Designing a minibinder against a GIY-YIG nuclease family protein

The target is a GIY-YIG nuclease family protein from Kallipyga.

Target sequence: MLNEKKTYTTYILKCSDGTYYTGYARSLEDRIRLHQEGRGAKYTRSRRPVRLAASWPFSSRSTAMKLEAAIKKCSHKEKEVLVQKKPSPKQMEEDFLKNNKSCS

Starting binder: QQQQQQEQLLERPGIMTPAARRYALRELDKIMKINNRAMRIARTDPAEARRLARIALRMIRRLMKRVPKRSPVRFLLKLLEEEDEEIAQ

Here is the predicted structure of the unmutated complex.
């Protein structure tokens, strides 16, 4: 039990039908394995194989959850830009999330 | 002159109509394709890359005037703008 430092990763998977799935996890590798096995989520189960398209690690669970929620509101085209340009975790937290709080 | 009222109102709302959102997403897609092409050829054909980047920049700046300051599309446009400004130099 040496992993006291916690990392929470927001991720986007590309599904076999070309759509995207957004989630967050403490162990990205384990979570992707579950998705490939059909045990990750109902959405991805019928859309396998899946592949990691983008990911953003954070030290804060709250940040990872907020980013997941914000990305889920994005259109397919907006996710496509995120997947292709892969802004840094700092850009996503400091710019993307903070500039998308007007909905509160 | 009292021209500032309309521009402020257009920049303040955080919500677009469905039609405005569809338009913005179509334009974002066009901009992304041009930006990707400019990035791909920046080393091998820098003159064409600069020309493409300047086209993308005009489209980006035009679209930024029509989208809310606090929106996903605004963030993505800023990201693309920075890349295209570097290519266009």
């Amino acid at each position: 039990m040496l992993n006291e430092k916690k990392t929470y990763t927001t991720y986007i998977l590309k599904c076999s039908d070309g759509t995207y799935y957004t989630g967050y996890a403490r162990s990205l590798e384990d979570r992707i394995r579950l998705h490939q096995e059909g045990r990750g989520a109902k959405y991805t189960r019928s859309r396998r194989p899946v592949r990691l398209a983008a990911s953003w690690p954070f030290s804060s669970r709250s940040t990872a959850m907020k980013l997941e929620a914000a990305i889920k509101k994005c259109s397919h085209k907006e996710k496509e830009v995120l997947v292709q340009k892969k802004p840094s975790p700092k850009q996503m937290e400091e710019d993307f999330l903070k500039n998308n709080k007007s909905c509160s | 002159q009292q021209q500032q009222q309309q521009e402020q109102l257009l920049e303040r709302p955080g919500i677009m109509t469905p039609a405005a959102r569809r338009y913005a997403l179509r334009e974002l897609d066009k901009i992304m394709k041009i930006n990707n092409r400019a990035m791909r050829i920046a080393r091998t054909d820098p003159a064409e890359a600069r020309r493409l980047a300047r086209i993308a920049l005009r489209m980006i700046r035009r679209l930024m005037k029509r989208v809310p300051k606090r929106s996903p599309v605004r963030f993505l446009l800023k990201l693309l703008e920075e890349e295209d400004e570097e290519i266009a130099q």

Every structure and outcome here is a computed prediction, and none comes from a laboratory measurement.

The first design carries Q6→E, and predicted binding is essentially unchanged. This binder residue lies in a loop and makes no steady contact with the target as either glutamine or glutamate, so the new charge has no evident partner. The starting binder remains the parent, the best design so far and the one that receives the next edits.

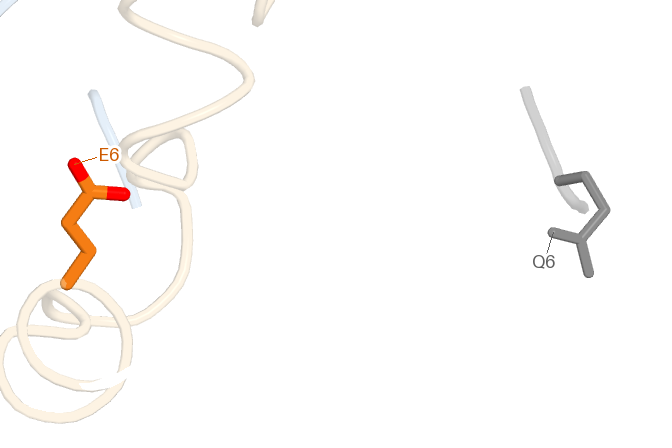
Q6→E, with the old binder overlaid on the new pose and no target residue near enough to draw; close-ups show old side chains in gray, new ones in orange and target residues in blue. These views use one predicted model apiece and draw its polar contacts as dashes; the text counts only contacts that most of the models share.

N35→D/V73→H brings a large predicted loss. In the parent, N35 on helix 1 hydrogen-bonds to target K85, and V73 on helix 3 grazes target E78. The edited binder has no reliable pose, so there are no new contacts to explain the loss or assign it to either edit.

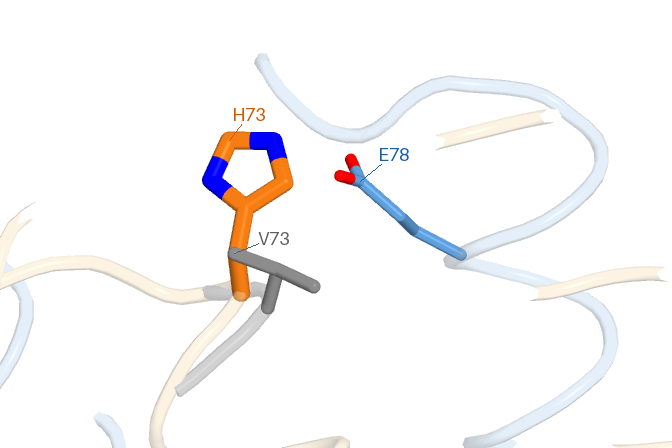
V73→H with target E78.

L80→V gives a predicted gain. On helix 3, the leucine only brushes target K85, while the valine brushes both V81 and K85. Binder M32 also loses its packing against target Q84. The shorter side chain may let the helix settle more comfortably, but the contacts do not really explain the gain. This design becomes the parent.

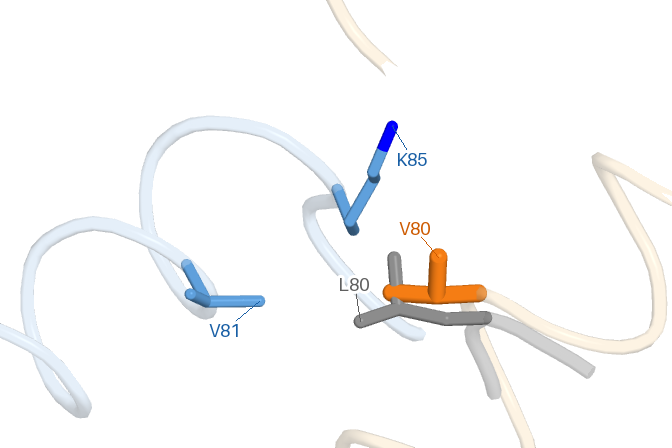
L80→V with target V81 and K85.

With N35→E/R70→L, the result is a predicted loss. Binder E35 turns the hydrogen bond to target K85 into a salt bridge, but in the loop, L70 hardly reaches target N99, against which the arginine packed. Binder L25, L28 and P72 also lose contacts, although L79 gains one. A new salt bridge evidently does not guarantee a better interface.

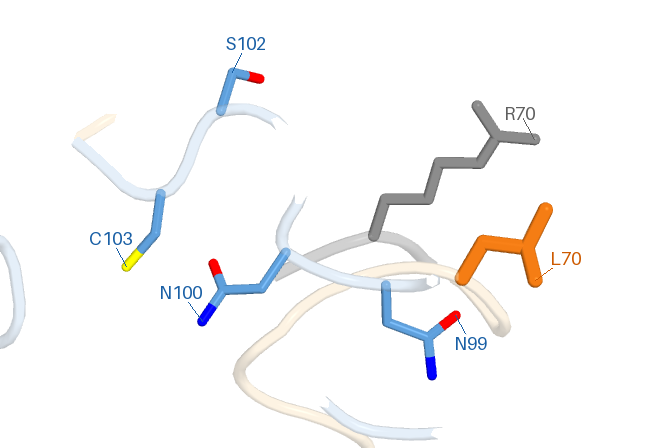
R70→L with target N99, N100, S102 and C103.

K69→L/F75→S produces a large predicted loss. The binder's loop residue K69 only skims target N99, whereas F75 on helix 3 lies against target P87, Q91, M92, D95 and F96. No dependable pose emerges for the new design. Serine cannot cover the surface that a phenyl ring does, which makes it the likelier cause, though the edits are not separated.

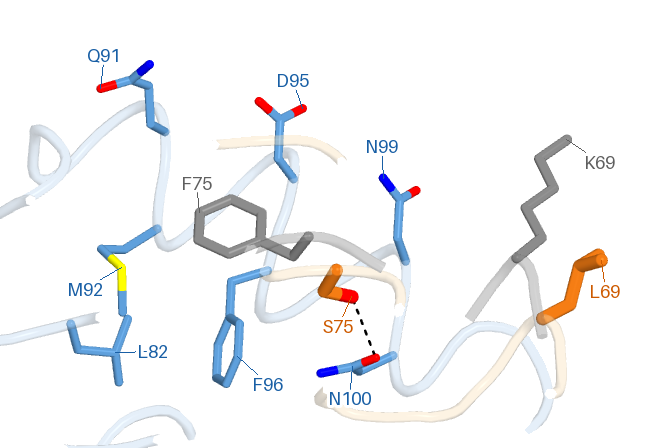
K69→L/F75→S with target residues including Q91, M92, D95, F96 and N99.

P72→M/V80→I yields a predicted gain. Both positions are on helix 3. The proline packs against target C74, E78 and N100; methionine keeps C74 and E78 and trades N100 for L82 and F96. Its long, flexible side chain plausibly suits this hydrophobic patch. Binder I80 keeps the valine's light contacts, M32 regains target Q84, and R70 gains a hydrogen bond to the backbone of target N99. Neither edit is tested alone, and both pass into the new parent.

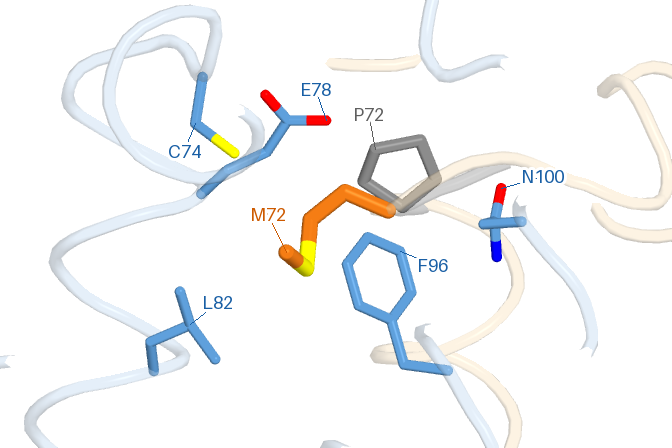
P72→M with target C74, E78, L82, F96 and N100.

For L25→H/F75→Y, the predicted loss is large. On helix 1, L25 packs against target S75 and E78, while histidine hydrogen-bonds to S75 and leans on K77. Binder Y75 keeps target M92, D95 and F96 but loses P87 and Q91, perhaps because the added hydroxyl fits poorly. The salt bridge from binder R21 to target E78 also goes, as does R70's backbone hydrogen bond. Either edit could be responsible.

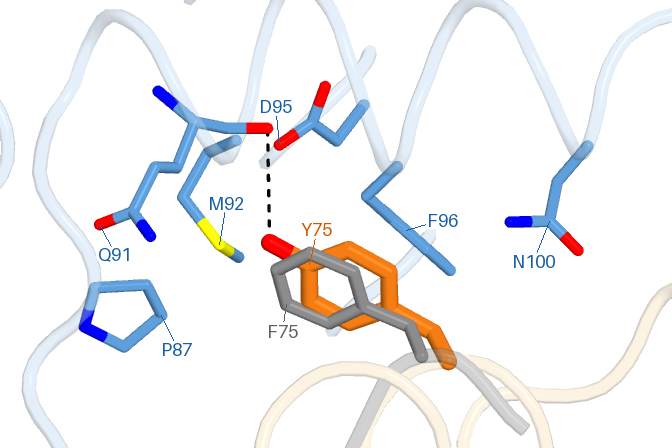
F75→Y with target P87, Q91, M92, D95 and F96.

L28→F/L79→Y leads to a large predicted loss. Both rings reach further than the leucines: F28 on helix 1 adds target E78 to K77 and V81, and Y79 on helix 3 adds target K85 and Q91 to P87. However, binder M32 leaves target Q84 and K85, and R70 loses its hydrogen bond to target N99. Extra bulk in one place may push the binder away in another.

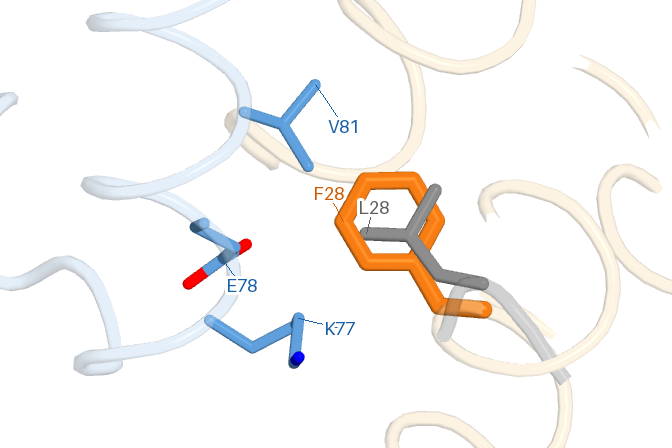
L28→F with target K77, E78 and V81.

A large predicted loss follows L28→Q/M72→P. The polar Q28 keeps target V81 but lets go of K77. Restoring proline at binder position 72 gives up target C74 and L82 and leaves only glancing contact with E78, F96 and N100. This fits the idea that methionine fills a hydrophobic patch, although the glutamine may share the blame.

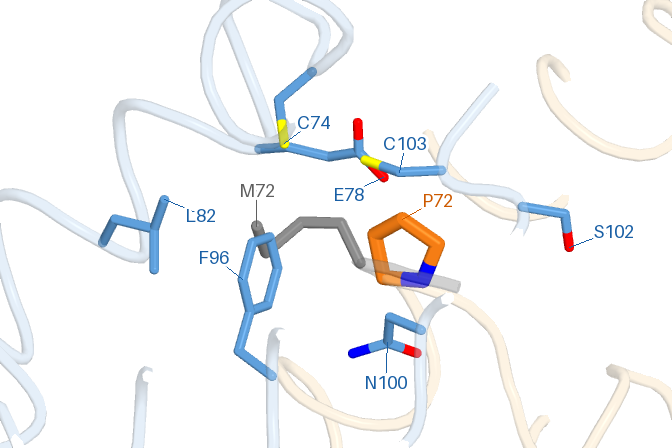
M72→P with target residues including C74, E78, L82 and F96.

N35→H/V73→M registers a predicted gain. Binder H35 keeps the hydrogen bond to target K85 and adds packing, as a flat polar ring can against a lysine's long side chain. Binder M73 packs against target E78, just as the parent's valine does. Meanwhile, binder L28 loses target V81, and M32 loses Q84 and K85, so the contacts explain the gain only in part. Both edits are carried forward.

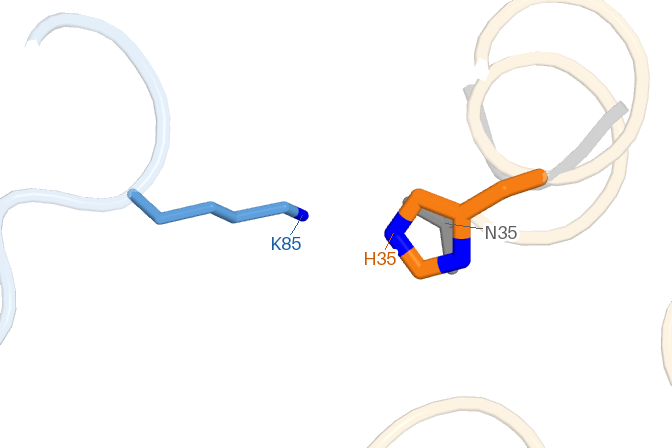
N35→H with target K85.

R21→L leaves predicted binding about level. On helix 1, the arginine forms a salt bridge with target E78, and the leucine has no lasting target contact. The bridge thus seems to contribute little, as is common for charge pairs exposed to water. The parent keeps R21.

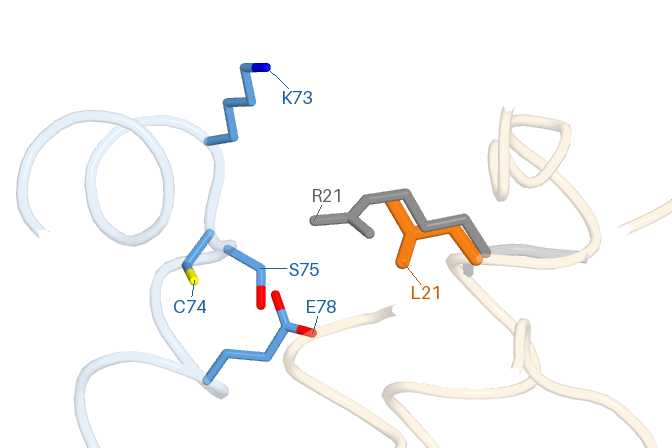
R21→L with target K73, C74, S75 and E78.

E83→Y makes no appreciable difference to the prediction. On helix 3, the glutamate both packs against target K85 and forms a salt bridge with it; tyrosine keeps only the packing. Binder L79 gains contact with target K85, while R70 loses its packing on target N99. This salt bridge also appears replaceable, and the parent stays as it is.

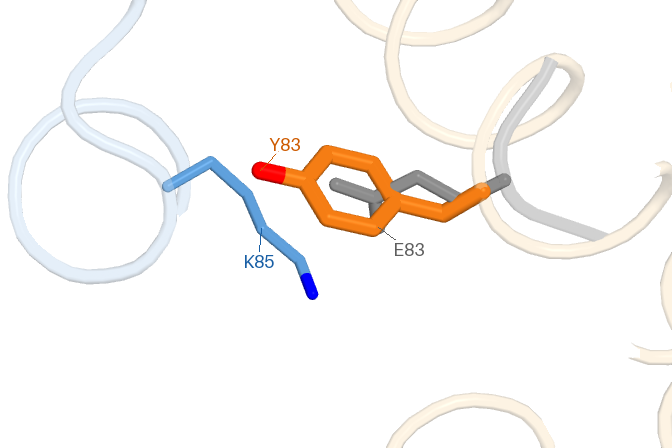
E83→Y with target K85.

M72→I/L79→V results in a large predicted loss. Binder I72 keeps target F96 and picks up N100, but loses C74 and L82. Binder V79 meets target K85 instead of P87, and R70's backbone hydrogen bond disappears. Both replacements are hydrophobic but branch close to the backbone, which suggests that reach and shape matter at one or both sites.

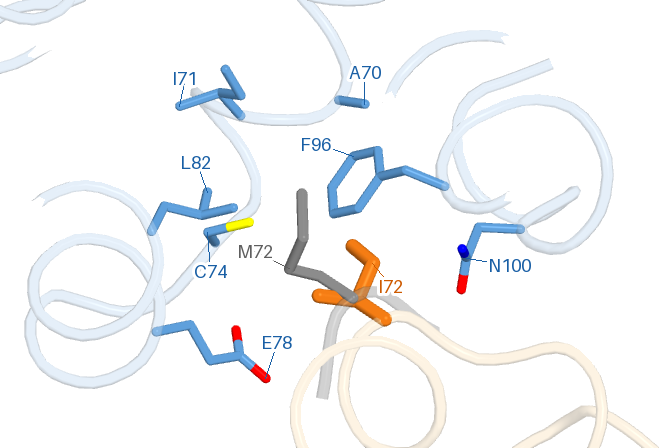
M72→I with target residues including C74, L82, F96 and N100.

L25→V/E83→R comes out roughly even with the parent. Binder V25 holds target S75 but loses E78, while L28 picks up target E78 and V81, possibly compensating. Binder R83 gives up the salt bridge and scarcely meets target K85. R70's backbone hydrogen bond is lost here too, so it does not appear essential. Neither edit is kept.

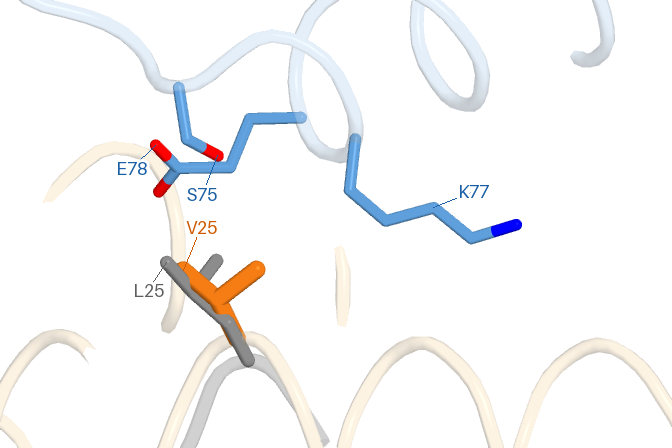
L25→V with target S75, K77 and E78.

With L79→Y alone, the prediction holds steady. The tyrosine keeps target P87 and adds K85, which binder I80 now also packs against. Since the ring is tolerated here, the earlier loss with L28→F/L79→Y points toward F28, though that design had a different parent. The binder retains L79.

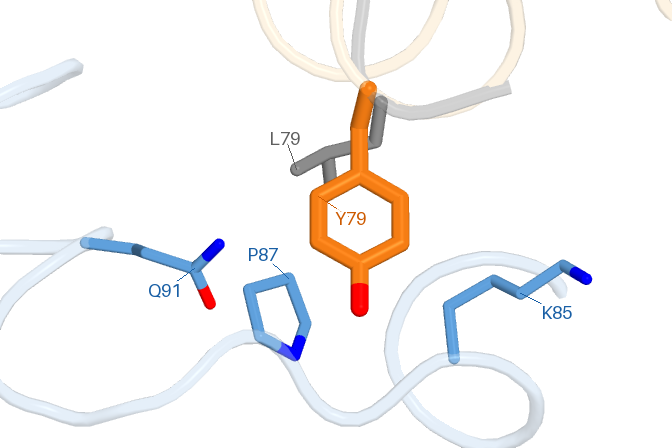
L79→Y with target K85, P87 and Q91.

R21→E/F75→L shows a predicted loss. Binder E21 forfeits the salt bridge to target E78, and L75 keeps target M92 and F96 but misses P87, Q91 and D95. Removing that bridge costs little in R21→L, so the missing ring is the likelier cause, although repulsion between binder E21 and target E78 cannot be excluded.

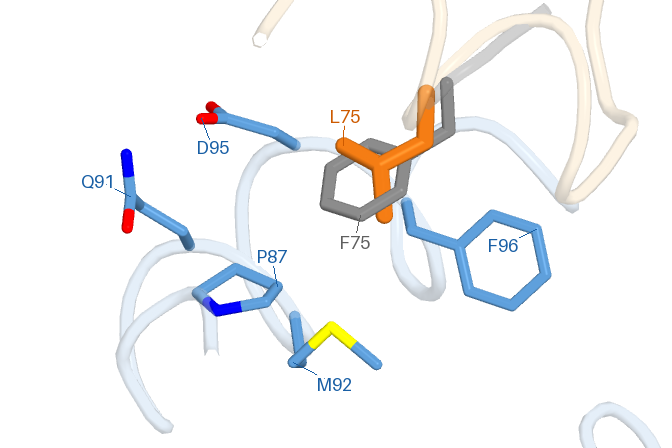
F75→L with target P87, Q91, M92, D95 and F96.

F75→H/L76→V incurs a large predicted loss. The smaller, more polar ring of H75 packs only against target F96. Next to it on helix 3, V76 keeps target V81 and L82 but loses E78. Binder I80 packs more closely on target V81, yet this apparently cannot make up for the thinner coverage by the two edited residues.

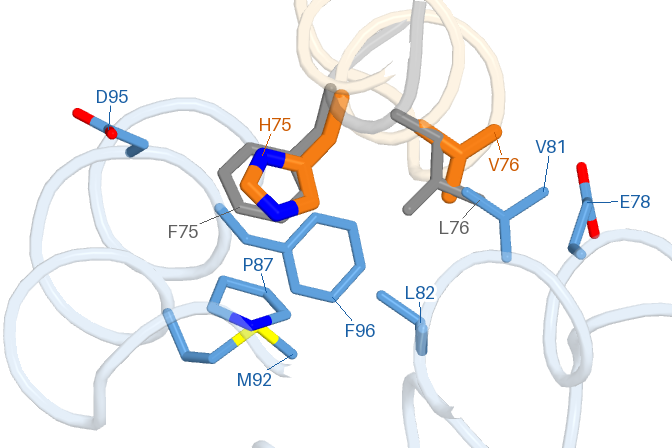
F75→H/L76→V with target E78, V81, L82, P87, M92, D95 and F96.

The best design overall is the one made by N35→H/V73→M. It differs from the start by N35→H/P72→M/V73→M/L80→I, a large predicted gain in total, and its interface is modelled with confidence.

Final binder: QQQQQQEQLLERPGIMTPAARRYALRELDKIMKIHNRAMRIARTDPAEARRLARIALRMIRRLMKRVPKRSMMRFLLKLIEEEDEEIAQ

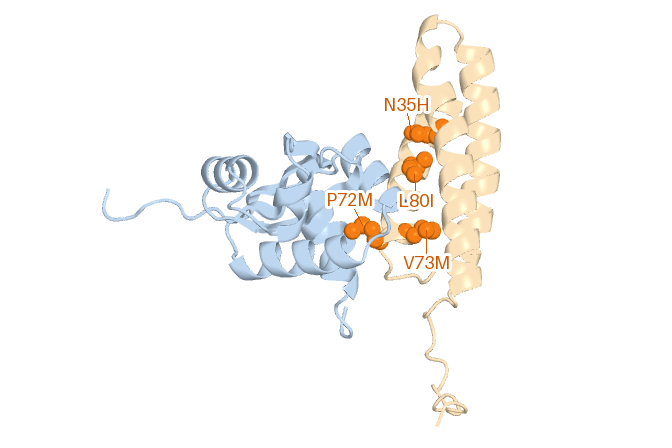
The final complex, with the target in pale blue, the binder in pale orange and the side chains that differ from the start as orange spheres.

For this target, the predictions favor a hydrophobic face on binder helix 3. Position 72 appears to want a long, flexible methionine reaching target C74, L82 and F96. Position 75 is best served by phenylalanine spanning target P87, Q91, M92, D95 and F96; every design that replaces it shows a predicted loss, though always alongside another edit. Binder L76 covers target E78, V81 and L82, and position 79 reaches target P87 with either leucine or tyrosine. At position 80, valine is favored over leucine, and isoleucine is also compatible.

Around this core, the predictions favor the binder pair H35 and M73, against target K85 and E78 respectively, with R70 beside target N99 and leucine at position 28. The salt bridges from binder R21 and E83 each seem dispensable. They argue against smaller or more polar residues at binder position 75, proline or isoleucine at 72, valine at 76 or 79, an acid at 35, histidine at 25 or 73, and phenylalanine or glutamine at 28, with the caution that each of these warnings rests on paired edits.